The target is a calcineurin-like phosphoesterase domain-containing protein from Sporosarcina. Its site combines helices and neighbouring loops, with leucines set among charged side chains, and the binder is a 118-residue nanobody. All structures here are predicted, and every binding outcome is computed from their interfaces rather than measured.

Target sequence: MTKLQYALLGDIHSSIEDLKAVLGQISIEASRAEIIGLGDLYECTVSKKDLRGQIYSSVDEVIKHPEGFDQLLTFPSVYGNQEERILLLTEHAEPLRDYLHNLPETLSAGEAVIIHGHQWNPDGKTAWLNMQIPDKPIVFHGHTHRSGYTRDQQEMLISGRGKISLSGKRNIVNVGAVVGSREWVLFNAEERTVRFMRAQRG

Starting nanobody: EVQLVESGGGLVQPGGSLTLSCAASGSLASINKVAWYRQAPGKKRELVAGIFKNGGTLYMDSVKGRFTISRDNAKNSVYLQMNSLRAEDTAVYYCAAIRMGLARGEYWGQGTLVTVSS

In silico complex, binder last:
């Protein structure tokens, strides 16, 4: 039965304490769930607004890199815009860069597709998904750091941690952000339900 | 399996303009980003501008407002419009494309020389 539950989390941005809290909650409340990351695992320290053109020798030079953080990334993940920027700014092969370079654009969780969400501009989500992923009934994404559920193009209100049925023909779920908010989503693929979860401060 | 060919380099006076082109032999639709890099003699290579799959762009500070990167998926090409050229823009310009995932790759053109000289 563990292959039917997924713990979905993203937008970690190198926040080791928030990630520890989320992983801790998953280990207690959803210990059999398969964990899948939604990208932006690291925080790139080189802003798009402050590029001096320098190309760096290692990923460590361009990310927030807390000691012990890498060891927490024990789950498969898609890439986000942070990972794309890191690869643009670095040039030498090394294990961390190879790891980031190998991250896929999408992953599957049952009938659902998982994608970071930086692929579309804010106003273009529906159009992009209809053009590029027209036949998936469930799409999980992140990127905006704002959890939400859109059922057949209608935004649904989310209240508390209760089960929400993904009852539309097209269900689009934003899992929120690990960084700061400690949000993650528990997806039951057999029931087609989600719960919007938040880890408490320890 | 993407081959990149740059063109459009040449000799130009300060204040002039050039358009660099980067033509790809494989589809750019699967490419996460395409970027222009440059390297002047005796200097380290530097990132000039990049364009992501979603059309987002970035520029190094010294070229911002003067250079424009654009992407034409129908022609499978990326362009760098360079205006208000300065002597310090003299370099070999390289187009590079990065694909992530299991079919990951990093592809480079052979470069095109831009010389800005009075």
């Amino acid at each position: 039965m563990t292959k039917l539950q997924y713990a979905l989390l993203g937008d970690i941005h190198s926040s080791i304490e928030d990630l520890k809290a989320v992983l801790g909650q998953i280990s207690i409340e959803a210990s059999r769930a398969e964990i899948i990351g939604l990208g932006d695992l690291y925080e790139c320290t080189v802003s798009k607004k402050d590029l001096r053109g320098q190309i760096y020798s290692s990923v460590d030079e361009v990310i927030k890199h807390p000691e012990g953080f890498d060891q927490l990334l024990t789950f498969p993940s898609v890439y986000g815009n942070q990972e794309e920027r890191i690869l643009l700014l670095t040039e030498h092969a090394e294990p961390l860069r190879d790891y980031l370079h190998n991250l896929p654009e999408t992953l599957s969780a049952g009938e659902a597709v998982i994608i970071h969400g930086h692929q579309w501009n804010p106003d273009g989500k529906t159009a992009w998904l209809n053009m590029q992923i027209p036949d998936k009934p469930i799409v999980f994404h992140g990127h905006t750091h704002r959890s939400g559920y859109t059922r057949d193009q209608q935004e649904m209100l989310i209240s508390g941690r209760g089960k929400i049925s993904l009852s539309g023909k097209r269900n689009i779920v934003n899992v929120g952000a690990v960084v700061g908010s400690r949000e993650w989503v528990l997806f039951n693929a057999e029931e087609r339900t989600v719960r919007f979860m938040r880890a408490q401060r320890g | 399996e993407v081959q990149l060919v740059e063109s459009g380099g040449g000799l130009v006076q300060p204040g002039g303009s050039l358009t660099l082109s980067c033509a790809a032999s494989g589809s750019l639709a699967s490419i996460n980003k395409v970027a222009w890099y440059r390297q002047a003699p005796g200097k380290k290579r530097e990132l000039v501008a990049g364009i992501f799959k979603n059309g987002g762009t970035l520029y190094m500070d010294s070229v911002k407002g003067r250079f424009t990167i654009s992407r034409d998926n129908a022609k499978n090409s990326v362009y760098l419009q360079m205006n208000s050229l300065r002597a310090e823009d003299t370099a070999v310009y390289y187009c590079a494309a990065i694909r992530m995932g299991l079919a990951r790759g990093e592809y480079w053109g052979q470069g095109t020389l831009v010389t800005v000289s009075s």

Residues are numbered sequentially along each chain, not by an antibody scheme. Each design makes one substitution in the template, the best nanobody so far.

Leu102Asp, in CDR3, seems to help predicted binding and enters the template. The leucine only grazes target Asn102, whereas the aspartate's backbone hydrogen-bonds to target His101. Binder Ala103 also engages target Asp98 and His101, while binder Arg104 and Met100 give up some packing. Since the new bonds involve the main chain, the benefit may come from reseating the loop.

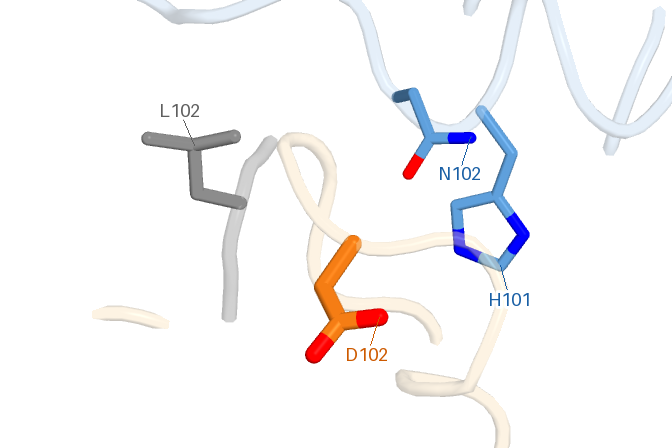
Leu102Asp beside target His101 and Asn102, with the old side chain gray, the new one orange and target residues blue. Dashes in these pictures mark polar contacts in a single prediction; the text counts only contacts that most of the models share.

Modelling Leu58Glu, in CDR2, suggests better binding, and the substitution is kept. The leucine rests against target Leu51 and Leu88. Glutamate retains the former, reaches target Lys48 and forms a salt bridge with target Arg85. Its methylenes and charged tip appear well matched to this partly hydrophobic, partly basic patch.

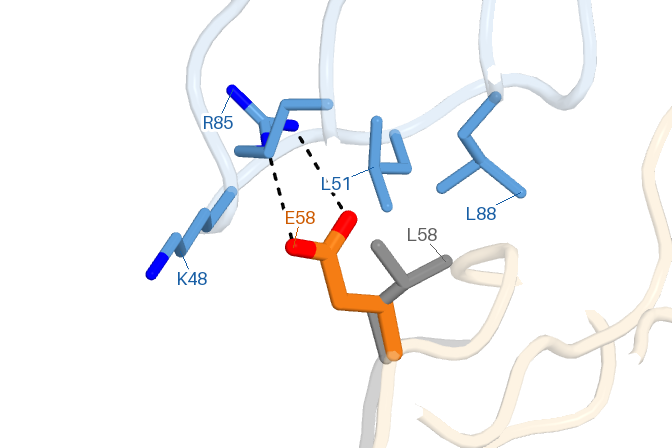
Leu58Glu with target Lys48, Leu51, Arg85 and Leu88.

Once Met100Val is made in CDR3, the nanobody is predicted to bind far more loosely. Methionine lies against target Tyr79, Glu83, Leu87 and His101, but the valine design cannot be placed reliably. A short, branched side chain probably cannot span that surface.

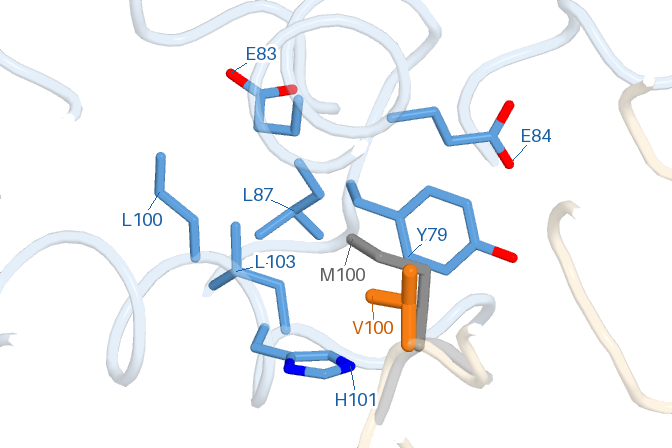
Met100Val among target residues including Tyr79, Glu83, Leu87 and His101.

With Gly101Ser in CDR3, the nanobody is expected to bind much worse. The glycine pairs its backbone with those of target His101 and Leu103, and serine leaves no dependable model of the complex. This close approach may need glycine's small size or unusual backbone freedom.

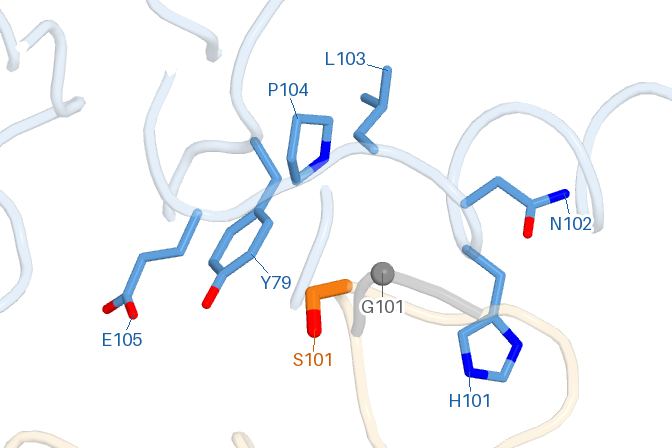
Gly101Ser laid onto the template's pose, near target His101, Asn102 and Leu103.

Predicted binding deteriorates with Met100Leu. Leucine still meets target Tyr79 and Leu87 and adds Glu84, but loses the methionine's contacts with target Glu83 and His101. Some CDR2 packing also disappears. Hydrophobicity alone seems insufficient, and the longer, unbranched methionine stays.

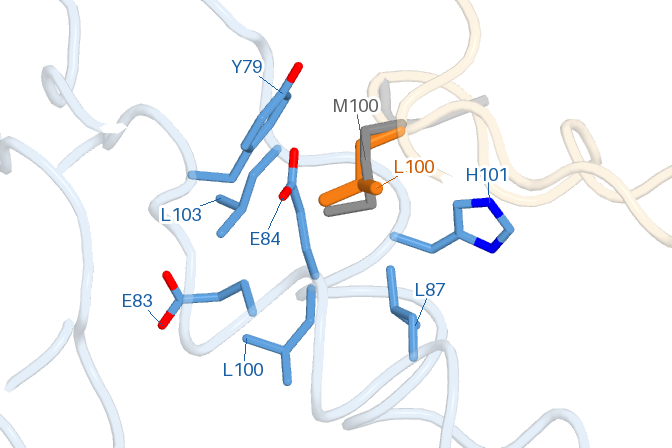
Met100Leu with target Tyr79, Glu83, Glu84, Leu87 and His101.

Glu58Gly seems to hurt predicted binding. Removing the side chain removes the bridge to target Arg85 and leaves only a glancing contact with target Leu51. The salt bridge between binder Lys53 and target Glu105 goes too, suggesting that the change spreads through CDR2.

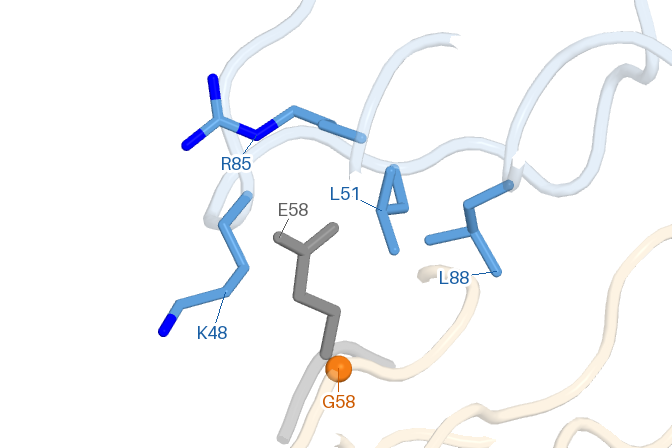
Glu58Gly near target Lys48, Leu51, Arg85 and Leu88.

Calculations on Glu58Trp suggest poorer binding. The indole lies against target Lys48 and Leu51, as glutamate does, but leaves target Arg85 unengaged. Added bulk apparently does not replace the polar interaction.

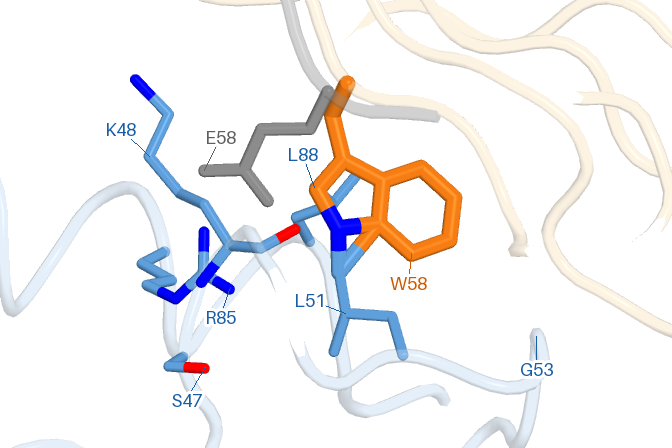
Glu58Trp among target residues including Lys48, Leu51 and Arg85.

Once Ile98Leu is introduced in CDR3, the nanobody is predicted to bind about as before. Both isomers contact target Leu87 and His101, so the position of the branch seems unimportant here. The template keeps isoleucine.

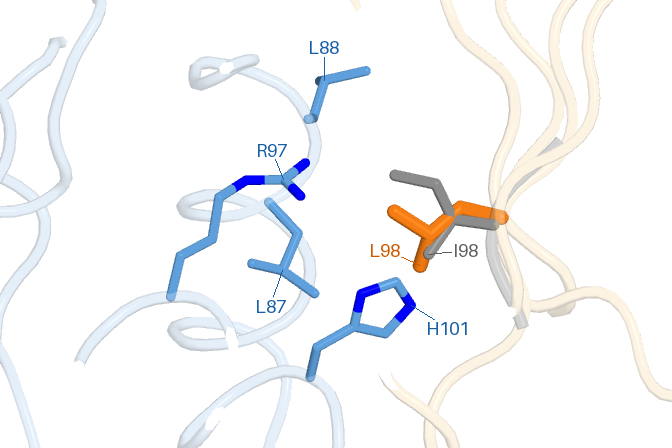
Ile98Leu with target Leu87, Leu88, Arg97 and His101.

With Glu106Phe in CDR3, modelled binding is far worse. Glutamate forms a salt bridge with target Arg97, which phenylalanine cannot reproduce, and the design has no trustworthy binding orientation. The charge pair may anchor this end of the loop, although the ring's bulk could also be at fault.

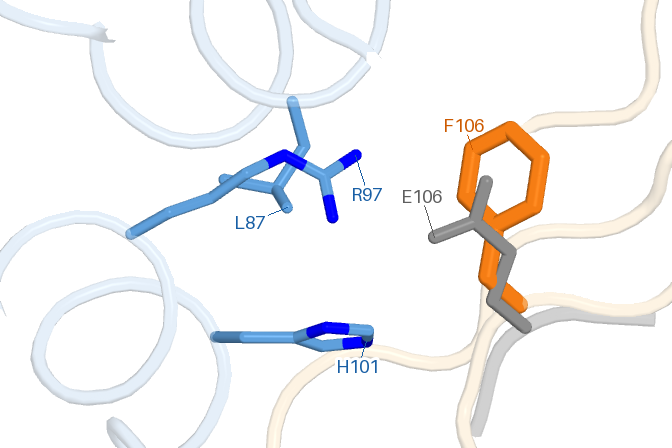
Glu106Phe laid onto the template's pose, near target Leu87, Arg97 and His101.

Computed binding falls below the template's with Glu58Phe. The ring contacts target Leu51 and Leu88, like the original leucine, and forfeits the bridge to target Arg85. A close approach of like charges, binder Asp61 and target Asp50, disappears, but any relief is evidently too small to compensate.

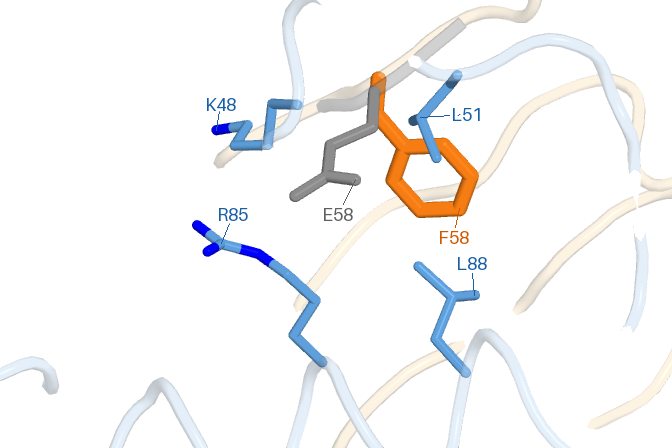
Glu58Phe beside target Lys48, Leu51, Arg85 and Leu88.

Arg99Asn, in CDR3, appears to weaken predicted binding. The arginine's backbone hydrogen-bonds to target His101, which asparagine scarcely reaches, and binder Gly105 loses its bond to the same histidine. The arginine side chain may therefore act indirectly, by supporting the loop's shape.

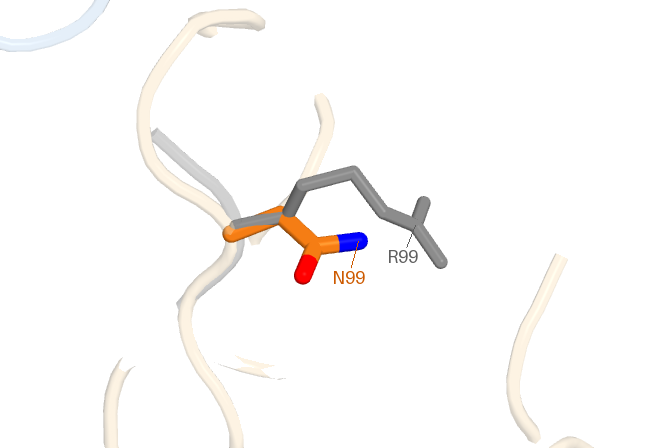
Arg99Asn, with no target residue near enough to be drawn.

Modelling Asp102Thr suggests much poorer binding. Aspartate supports backbone hydrogen bonds to target His101, whereas threonine yields no reliable complex. Since the starting leucine also allows a defined complex, the loss of charge is unlikely to be the whole cause. Threonine's branch next to the backbone may distort the loop.

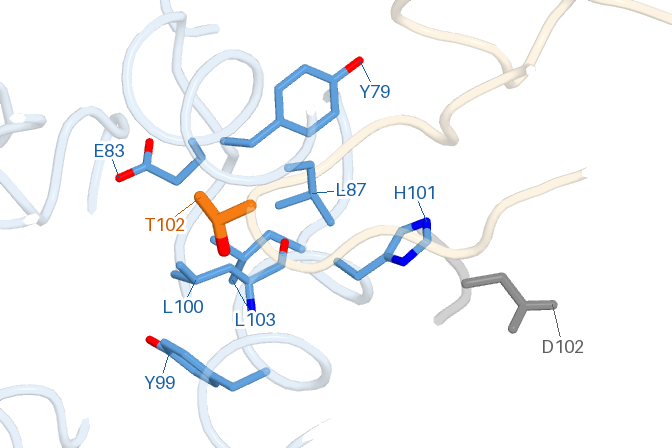
Asp102Thr laid onto the template's pose, near target Leu100, His101 and Leu103.

Once Lys33Val is made in CDR1, the nanobody is predicted to bind more tightly, and this design becomes the template. Both side chains contact target Leu88. Binder Asn32 and Met100 gain packing against target Glu84, while CDR2 loses contacts with target Glu105 and Gln119. A compact hydrophobic residue may sit better beside the leucine, but this exchange of contacts does not clearly explain the gain.

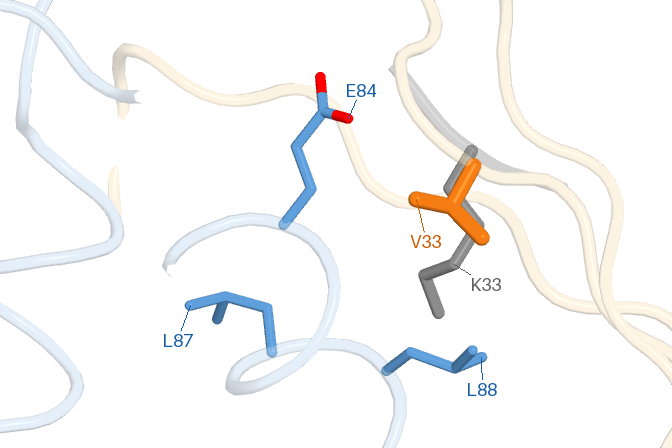
Lys33Val with target Glu84, Leu87 and Leu88.

With Ala103Thr in CDR3, expected binding is about the same. Threonine preserves the packing against target Asp98 and His101 and the backbone hydrogen bond to target Asn102, though not the one to the histidine. There seems to be room for a slightly larger residue, but alanine stays.

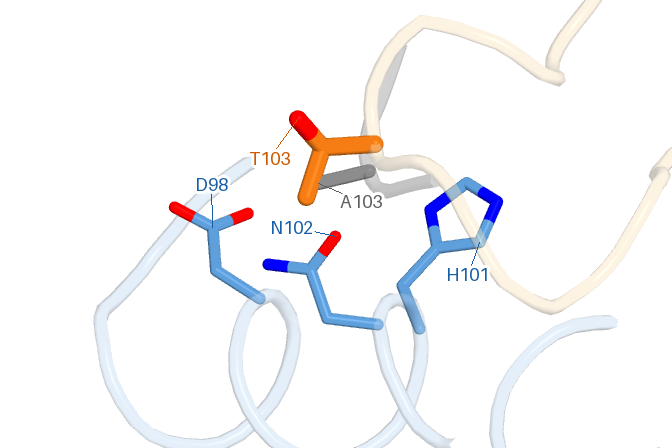
Ala103Thr beside target Asp98, His101 and Asn102.

Predicted binding holds roughly steady with Glu58Gln. Glutamine still touches target Leu51 and replaces the salt bridge to target Arg85 with a hydrogen bond. Taken with leucine, glycine, tryptophan and phenylalanine, this suggests that a polar link to the arginine matters more than a full charge. Glutamate is retained.

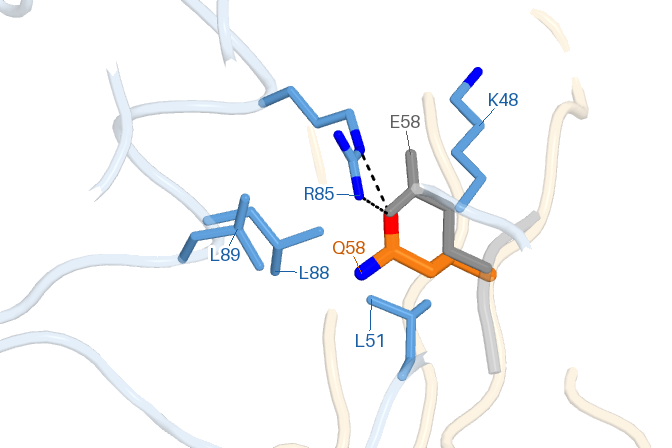
Glu58Gln with target Lys48, Leu51, Arg85, Leu88 and Leu89.

Asn32Trp, in CDR1, seems to hurt modelled binding. Asparagine hydrogen-bonds to target Tyr79 and Glu84. Tryptophan keeps the first bond and spreads onto target Glu105 and Gln119, but loses the second, while binder Met100 parts from target Glu83. The broader surface probably fails to repay these losses.

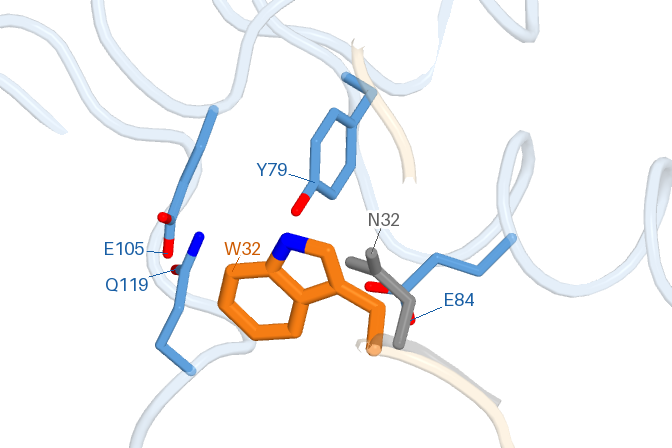
Asn32Trp near target Tyr79, Glu84, Glu105 and Gln119.

The best design overall is Lys33Val/Leu58Glu/Leu102Asp. Its interface is confidently modelled, and it is predicted to bind far better than the starting nanobody.

Final sequence: EVQLVESGGGLVQPGGSLTLSCAASGSLASINVVAWYRQAPGKKRELVAGIFKNGGTEYMDSVKGRFTISRDNAKNSVYLQMNSLRAEDTAVYYCAAIRMGDARGEYWGQGTLVTVSS

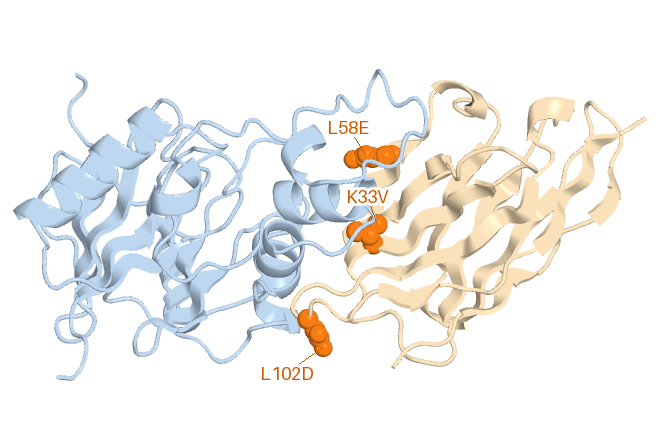
The final complex, with the target pale blue, the nanobody pale orange and the Lys33Val/Leu58Glu/Leu102Asp side chains as orange spheres.

Against this target, the predictions favor a CDR3 whose backbone lies closely along target His101. In the binder, that means a long, flexible Met100, Arg99, Gly101 and Asp102, with an aliphatic residue at 98 and Glu106 facing target Arg97. They also favor glutamate or glutamine at binder position 58 to engage target Arg85, valine at 33 against target Leu88, and a small polar Asn32 linking target Tyr79 and Glu84. Binder positions 98 and 103 tolerate the conservative changes tried. The predictions disfavor shorter, branched residues at 100, serine at 101, threonine at 102, asparagine at 99, glycine at 58, and aromatic rings in place of the polar contacts at 32, 58 and 106.